# Designing a minibinder against a DUF6036 domain-containing protein

The target is a bacterial DUF6036 domain-containing protein.

Target sequence: MTPLERALIALARRLSEIKVSYMLVGGMANAVWGEPRATLDIDVTVWVADEDIDRLVPALAREFTPRIDHPRRFIEETRVLPLRTTEGVNIDMIFGMLPFEQEAIERAVPVRIRGTEVRCCTPEDLILLKIISDRPQDRSDARGILLRRLADLDLNYLEPRIRELAEALGRPDITDLWEGWKREA

Starting binder sequence: DDEDEEIEKILKNLERQLNAYKNLPEEKRKAYEKAEKAYEEIKKKPTFLSLLYLYTLIQDLKPVF

Predicted structure:
């Protein structure tokens, strides 16, 4: 078992113990659904009421050390709690605030890592988060998820939302990318 | 209404996040200016979808710790 796997398992167990709703996102979620690539960090989105944030940092402190001096202030300013495990694995905990994030956490699915259940962002929601990004790696990740998962993706959920995003942002290139990728699949 | 109030709360939070990153190193200046331009355009008539896009731009500014 790698330090990365131990860190993810510890985080998932702790968040479940303290009843914090969460989903795995980022590079590790991409490794579940898409084209694997080297990933050294853990990214999770949590849904925590503002009045509960003060209790969260101490609840995590036994296994996870903040990477910044004033965690409560940093969360307030950026909605990120950067943590590190005793083995040196970095975790970015993102405090969701958009309705999409809350809904995505509710849709999240269990994935088993070495027998431990981890809540993971759905492949559809991960595509949505990545396809609107301007970063080439995020576009590549979204394409990889589509190509590997086309038969299982819920297109009745995903495609209207891709079109809504393209329209809302004045970005028809998003729809063009998606349709081009489908032709490759 | 309740939806408009939620949108304004999110917009204000994204503005705070953007302001927290205004003193980034020179190599992040282009990304910051893109996020600032998007913020100025989106705040005129924000929607949950445009706020999600703005959020992705702001997350790209997050420094490595």
């Amino acid at each position: 078992m790698t330090p990365l796997e131990r860190a993810l398992i510890a985080l998932a167990r702790r968040l479940s113990e303290i009843k914090v709703s969460y989903m795995l996102v980022g590079g590790m979620a991409n490794a579940v659904w898409g084209e694997p690539r080297a990933t050294l960090d853990i990214d999770v989105t949590v849904w925590v009421a503002d009045e509960d944030i003060d209790r969260l940092v101490p609840a995590l402190a036994r296994e996870f050390t903040p990477r910044i001096d004033h965690p409560r202030r940093f969360i307030e300013e950026t909605r990120v709690l950067p943590l590190r495990t005793t083995e040196g694995v970095n975790i970015d905990m993102i405090f969701g605030m958009l309705p999409f994030e809350q809904e995505a956490i509710e849709r999240a699915v269990p994935v088993r890592i070495r027998g431990t259940e981890v809540r993971c962002c759905t492949p559809e929601d991960l595509i949505l988060l990545k396809i609107i990004s301007d970063r080439p790696q995020d576009r590549s990740d979204a394409r990889g998820i589509l190509l590997r998962r086309l038969a299982d993706l819920d297109l009745n959920y995903l495609e209207p939302r891709i079109r809504e995003l393209a329209e809302a942002l004045g970005r028809p290139d998003i729809t063009d990318l998606w349709e081009g990728w489908k032709r490759e699949a | 209404d309740d939806e408009d109030e939620e949108i304004e709360k999110i917009l204000k939070n994204l503005e705070r996040q953007l302001n927290a990153y205004k003193n980034l190193p020179e190599e992040k200046r282009k990304a910051y200016e893109k996020a600032e331009k998007a913020y100025e355009e989106i705040k005129k008539k924000p929607t949950f979808l445009s706020l999600l896009y703005l959020y992705t731009l702001i997350q790209d500014l997050k420094p490595v710790f």

All structures and binding outcomes described here come from computational prediction, not from measurement.

1. What happens when Y21E puts an acid in the binder's first helix? The mutant is a far poorer predicted binder, and the starting design remains the parent sequence. Y21 rests against target T78, whereas the mutant cannot be placed on the target with any confidence. A shorter, charged side chain is probably a poor substitute for the broad ring at this spot.

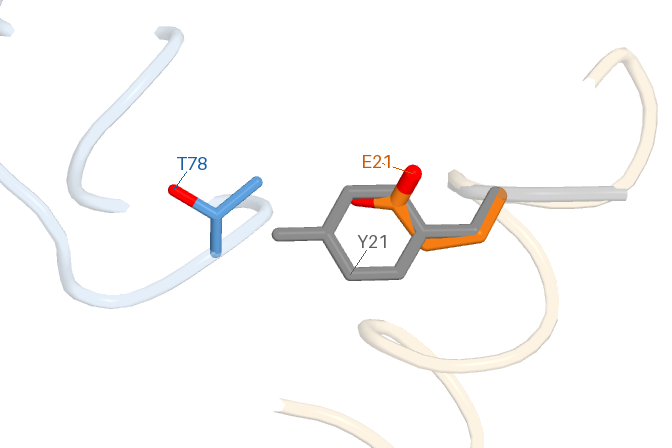
Y21E is overlaid on the earlier design's pose near target T78, with the old side chain gray, the new one orange and the target residue blue. Each close-up shows one of several predicted models, with close polar atoms joined by dashes; some don't hold up in repeat predictions, and the text doesn't count them.

2. How does the binder fare with K45E in a loop and S50T in the third helix? It is a better predicted binder, and both changes enter the parent sequence. Position 45 makes no lasting target contact with either charge. S50 grazes target L169, and T50 brushes A168 as well. Threonine's extra methyl group may suit these nonpolar neighbours, but neither change is tested alone, so neither can take the credit.

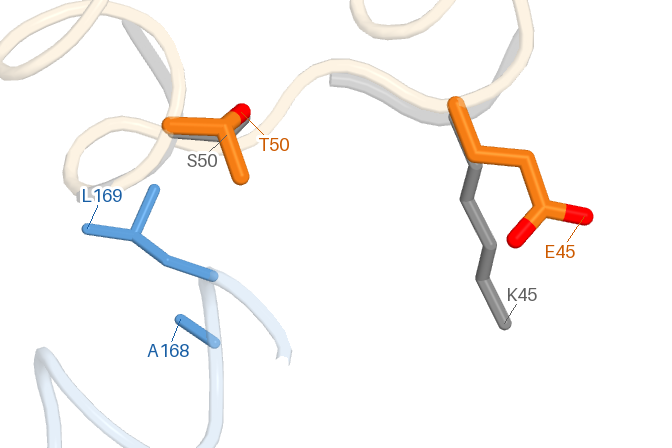
S50T and K45E are shown with target A168 and L169.

3. What follows from pairing N13D with Y21T in the first helix? The result is a much poorer predicted binder, and the pair is dropped. N13 lies against target R79 and M97, but D13 keeps only M97, and T21 loses the tyrosine's contact with target T78. Binder R16, D60 and K62 also lose packing, although I10 and Q17 gain some. Removing the ring is a plausible cause, given Y21E, but the aspartate may contribute.

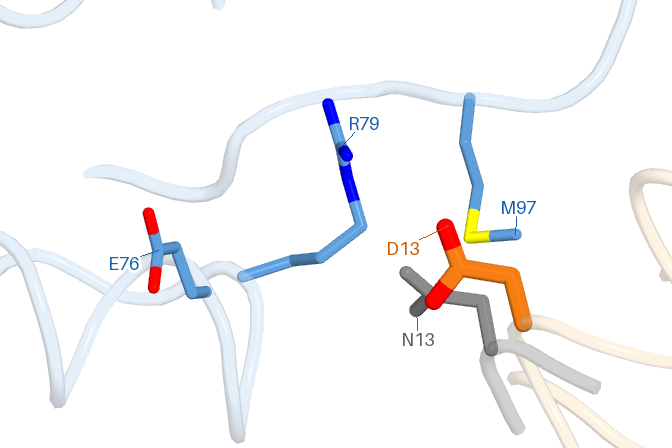
N13D appears beside target E76, R79 and M97.

4. Does L49A, in the third helix, make a difference? Yes, it gives a better predicted binder and is carried forward. L49 presses on target E164, L165 and A168, while A49 only skims L165, A168 and L169. Meanwhile, binder L52 gains packing with target L98, and binder Y53 with target D134. The smaller side chain may let the helix settle so that its neighbours fit more closely.

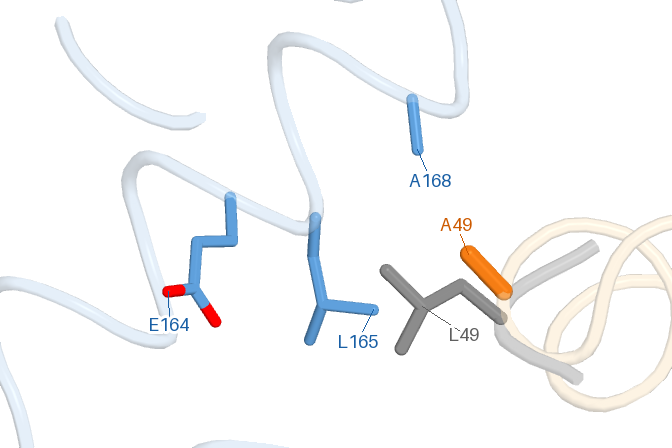
L49A is drawn with target E164, L165 and A168.

5. What does L51F do in the same helix? It makes a poorer predicted binder, so the parent sequence keeps leucine. Both side chains make only glancing contact with target L98, and the contacts do not explain the decline. One possibility is that the rigid ring fits less well within the binder itself.

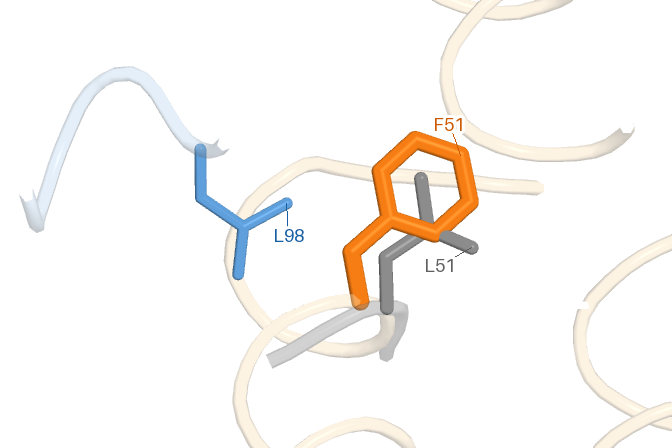
L51F is seen next to target L98.

6. How do N13S in the first helix and Y53F in the third compare with the parent sequence? Predicted binding is about the same, and neither is kept. S13 holds on to target M97 but not R79, and binder I10 replaces L14 against M97. Lacking a hydroxyl, F53 loses the hydrogen bond to target D134, yet it still lies against D134 and L169 and adds I132. These gains and losses may be small or may cancel.

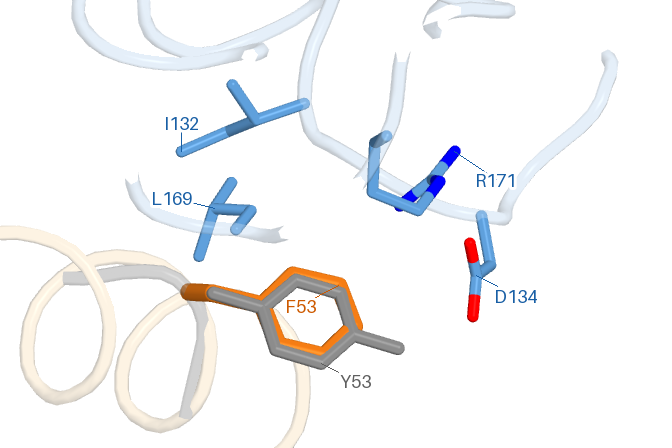
Y53F is shown among target I132, D134, L169 and R171.

7. What is the effect of Y21Q in the first helix together with Q59H in the third? This mutant is a poorer predicted binder and is set aside. Q21 has no stable contact where tyrosine meets target T78. H59 sits more fully against target I94 than glutamine does, and binder Q17 gains target R79, but binder L52 leaves target L98. The decline fits the earlier replacements of Y21, although the histidine's share is unknown.

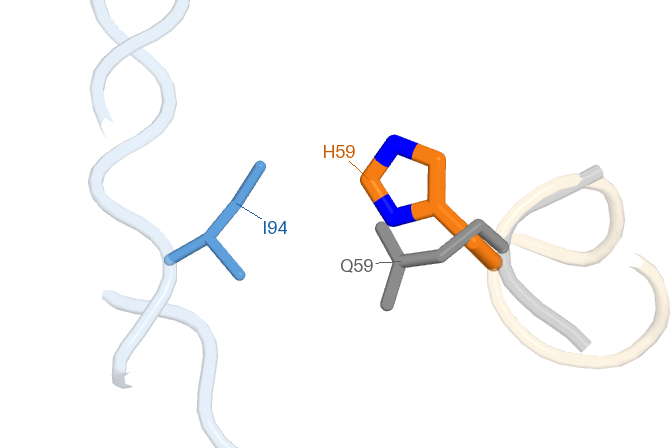
Q59H is pictured with target I94.

8. Does it matter if F48I exchanges a ring for a branched side chain in the third helix? The mutant is a comparable predicted binder, and F48 stays. Either residue covers target P99. Elsewhere, binder E6 gains contact with that proline, and binder N13 loses target R79. A nonpolar side chain seems sufficient here, aromatic or not.

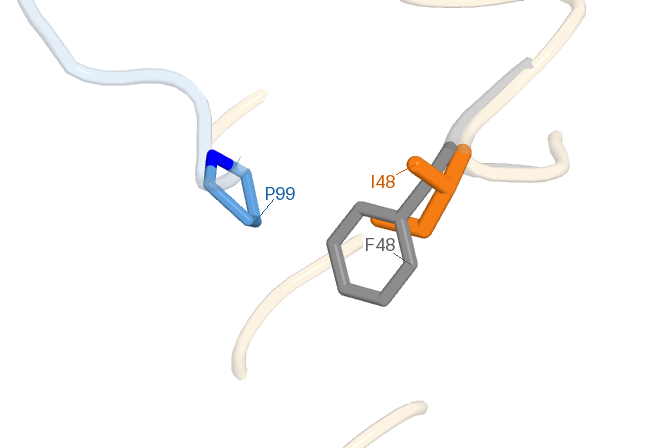
F48I appears alongside target P99.

9. What comes of combining L51F in the third helix with K62Y in the loop after it? A far poorer predicted binder results, and the parent sequence stands. K62 forms salt bridges with target D43 and D92 and lies along V80. Y62 meets target V80 and I94 but has no charge to offer the acids. The binder shifts, bringing F51 onto target P99 and taking N13 off target R79 and M97. Since L51F alone costs less, the lost salt bridges probably add to the damage.

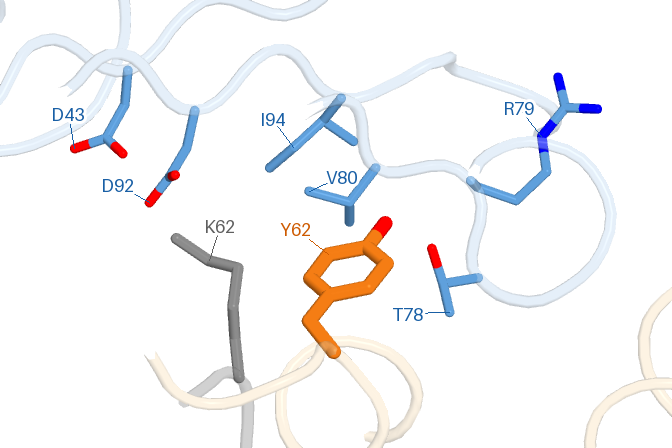
K62Y is drawn with target residues including D43, V80, D92 and I94.

10. How does the design respond to L14A and Q17R, both in the first helix? It is neither a better nor a poorer predicted binder, and the changes are not retained. A14 gives up the leucine's contact with target M97, while R17 stays against target T78 and adds a hydrogen bond to its backbone. Binder K9 and E6 pick up target M97 and P99, respectively, and binder Y55 parts from target E101. The new contacts may offset the lost ones.

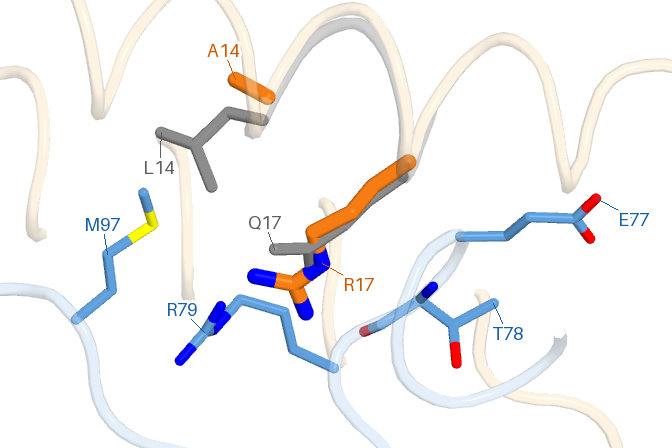
Q17R and L14A are shown with target E77, T78, R79 and M97.

11. What happens when K34L removes a charge from the second helix? Predicted binding hardly moves, and the parent sequence keeps K34. The lysine forms a salt bridge with target D134, which leucine only brushes. This bridge apparently adds little, as is common when water competes for both charges.

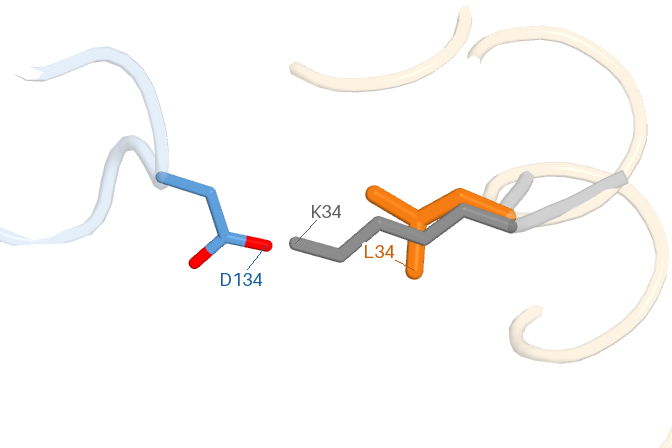
K34L is seen beside target D134.

12. Does F65Y, at the binder's C-terminus, alter the outcome? No, it yields a similar predicted binder and is not adopted. Both rings nestle against target R67, I68, F74 and P82, and Y65 adds a hydrogen bond from its backbone to R67. The shared aromatic packing seems to matter more than the extra bond.

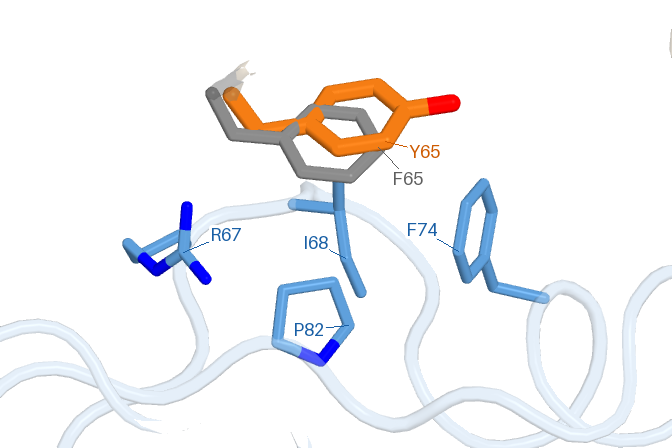
F65Y is pictured among target R67, I68, F74 and P82.

13. What does a positive charge bring to the third helix in Y53K? The mutant is an equivalent predicted binder, so Y53 remains. Tyrosine donates a hydrogen bond to target D134 and leans on L169. Lysine keeps the L169 contact, forms a salt bridge with D134 and bonds to the backbone of target I132, but it also comes near target R171. Repulsion from that arginine may cancel the gains.

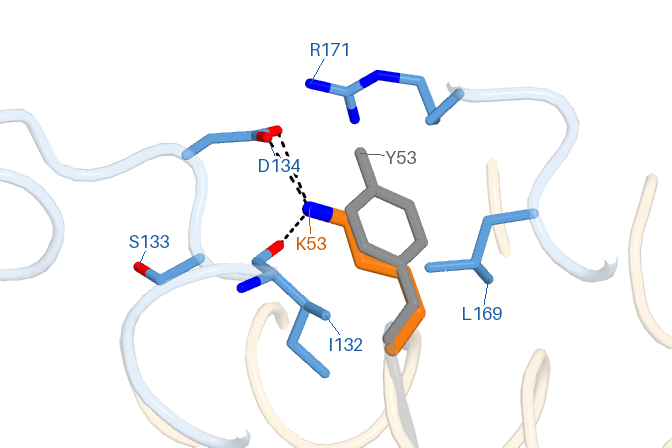
Y53K appears with target I132, S133, D134, L169 and R171.

14. How does shortening two first-helix side chains, through K9A and I10V, turn out? Predicted binding stays level, and the parent sequence is unchanged. Neither residue at position 9 engages the target consistently. V10 keeps the isoleucine's contact with target L98 and adds M97, while binder L52 loses L98. A smaller branched side chain appears adequate for this nonpolar patch.

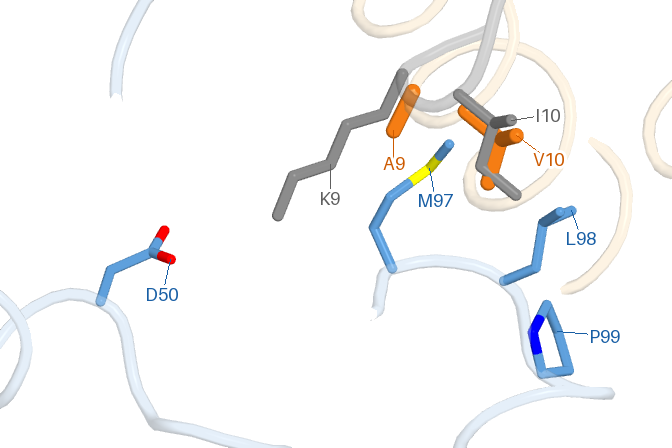
I10V and K9A are drawn with target D50, M97, L98 and P99.

15. What results from R16K in the first helix with Y55N in the third? The pair makes a better predicted binder, which becomes the parent sequence. R16 bonds to the backbone of target E76, whereas K16 forms a salt bridge with that residue, and both rest on E77. N55 stays against target L98 but gives up the tyrosine's packing and hydrogen bond with target E101. Binder I10 gains target M97. The new charge pair or the reduced bulk could be responsible, but their effects are not separated.

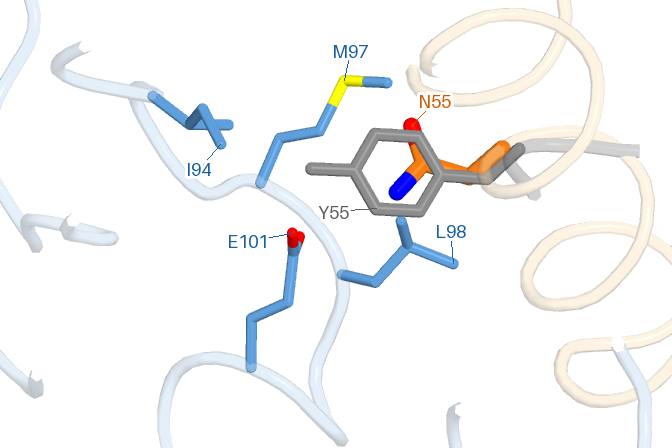
Y55N is shown near target I94, M97, L98 and E101.

16. Where does the design stand with both L51F and L57R in the third helix? It is a much poorer predicted binder, and both changes are discarded. F51 now presses on target L98. While L57 only grazes target D134, R57 forms a salt bridge with it and bonds to the backbone of target I132. However, binder I10 moves from target L98 to P99, binder F48 moves from P99 to target F100 and E164, and binder T50 loses target L169. This rearrangement may outweigh the new bonds, though L51F is unfavorable alone and the arginine's own effect is uncertain.

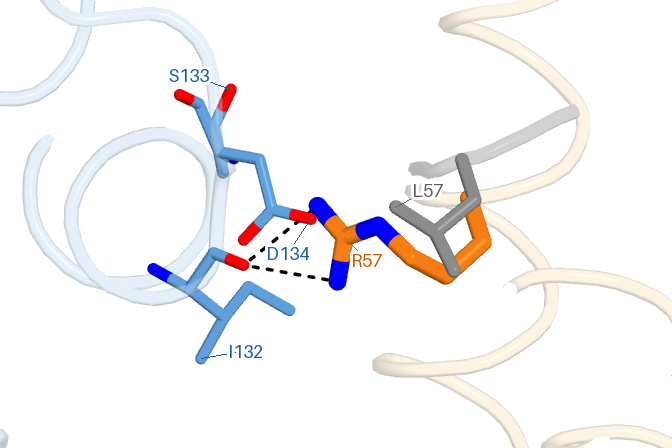
L57R is seen with target I132, S133 and D134.

17. What does the third-helix change Y53F do on its own? It leaves predicted binding much as it is and is not carried forward. F53 loses the hydrogen bond and packing with target D134, keeps L169 and gains I132. As in the pairing with N13S, the hydroxyl looks dispensable, perhaps because nonpolar contact compensates.

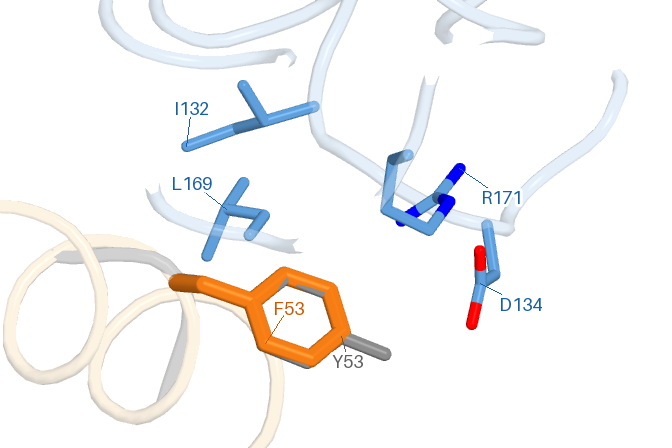
Y53F is pictured beside target I132, D134, L169 and R171.

18. How do L51V in the third helix and K62E in the following loop perform? They produce a poorer predicted binder, and the parent sequence holds. V51, like leucine, only skims target L98. E62 still lies against target V80 and D92, but the lysine's salt bridge gives way to two negative charges close together. Repulsion from D92 is a likely cause, although the valine cannot be ruled out.

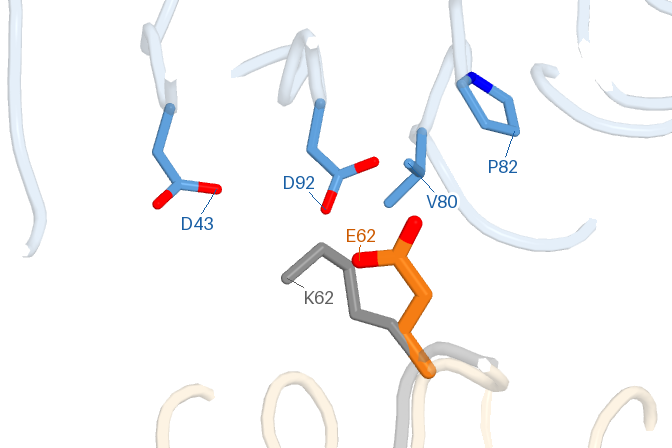
K62E appears among target D43, V80, P82 and D92.

The best design overall carries R16K, K45E, L49A, S50T and Y55N. It is a far better predicted binder than the starting design, and its interface is modelled with confidence.

Final binder sequence: DDEDEEIEKILKNLEKQLNAYKNLPEEKRKAYEKAEKAYEEIKKEPTFATLLYLNTLIQDLKPVF

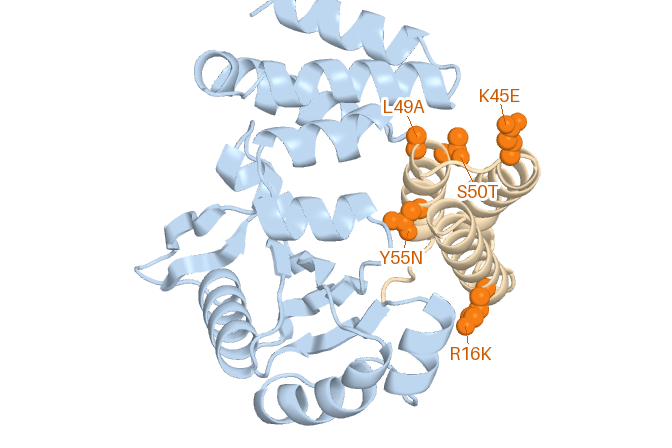
The whole final complex shows the target in pale blue and the binder in pale orange, with side chains that differ from the start as orange spheres.

For this target, the predictions favor a first helix that keeps tyrosine at 21 against target T78, since every mutant lacking it fares worse. In the best design, nonpolar I10 and L14 cover the target's M97 and L98 patch, and K16 pairs with target E76. Near the binder's C-terminus, the predictions favor a positive side chain at 62, facing target D92, and accept either phenylalanine or tyrosine at 65, against target F74 and P82.

Along the third helix, they favor a small residue at 49, opposite target L165 and A168. Threonine at 50 and asparagine at 55 are each supported only as half of a pair. Position 48 accepts phenylalanine or isoleucine against target P99, and position 53 accepts tyrosine, phenylalanine or lysine, all of which reach target L169. Binder L52 and T56 meet target I132, and binder D60 meets target R135, but alternatives there are untested.

The predictions argue against replacing Y21 with a smaller polar residue, placing phenylalanine at 51, and removing or reversing the charge at 62. They also give little reason to pursue extra hydrogen bonds or salt bridges at the expense of the surrounding packing.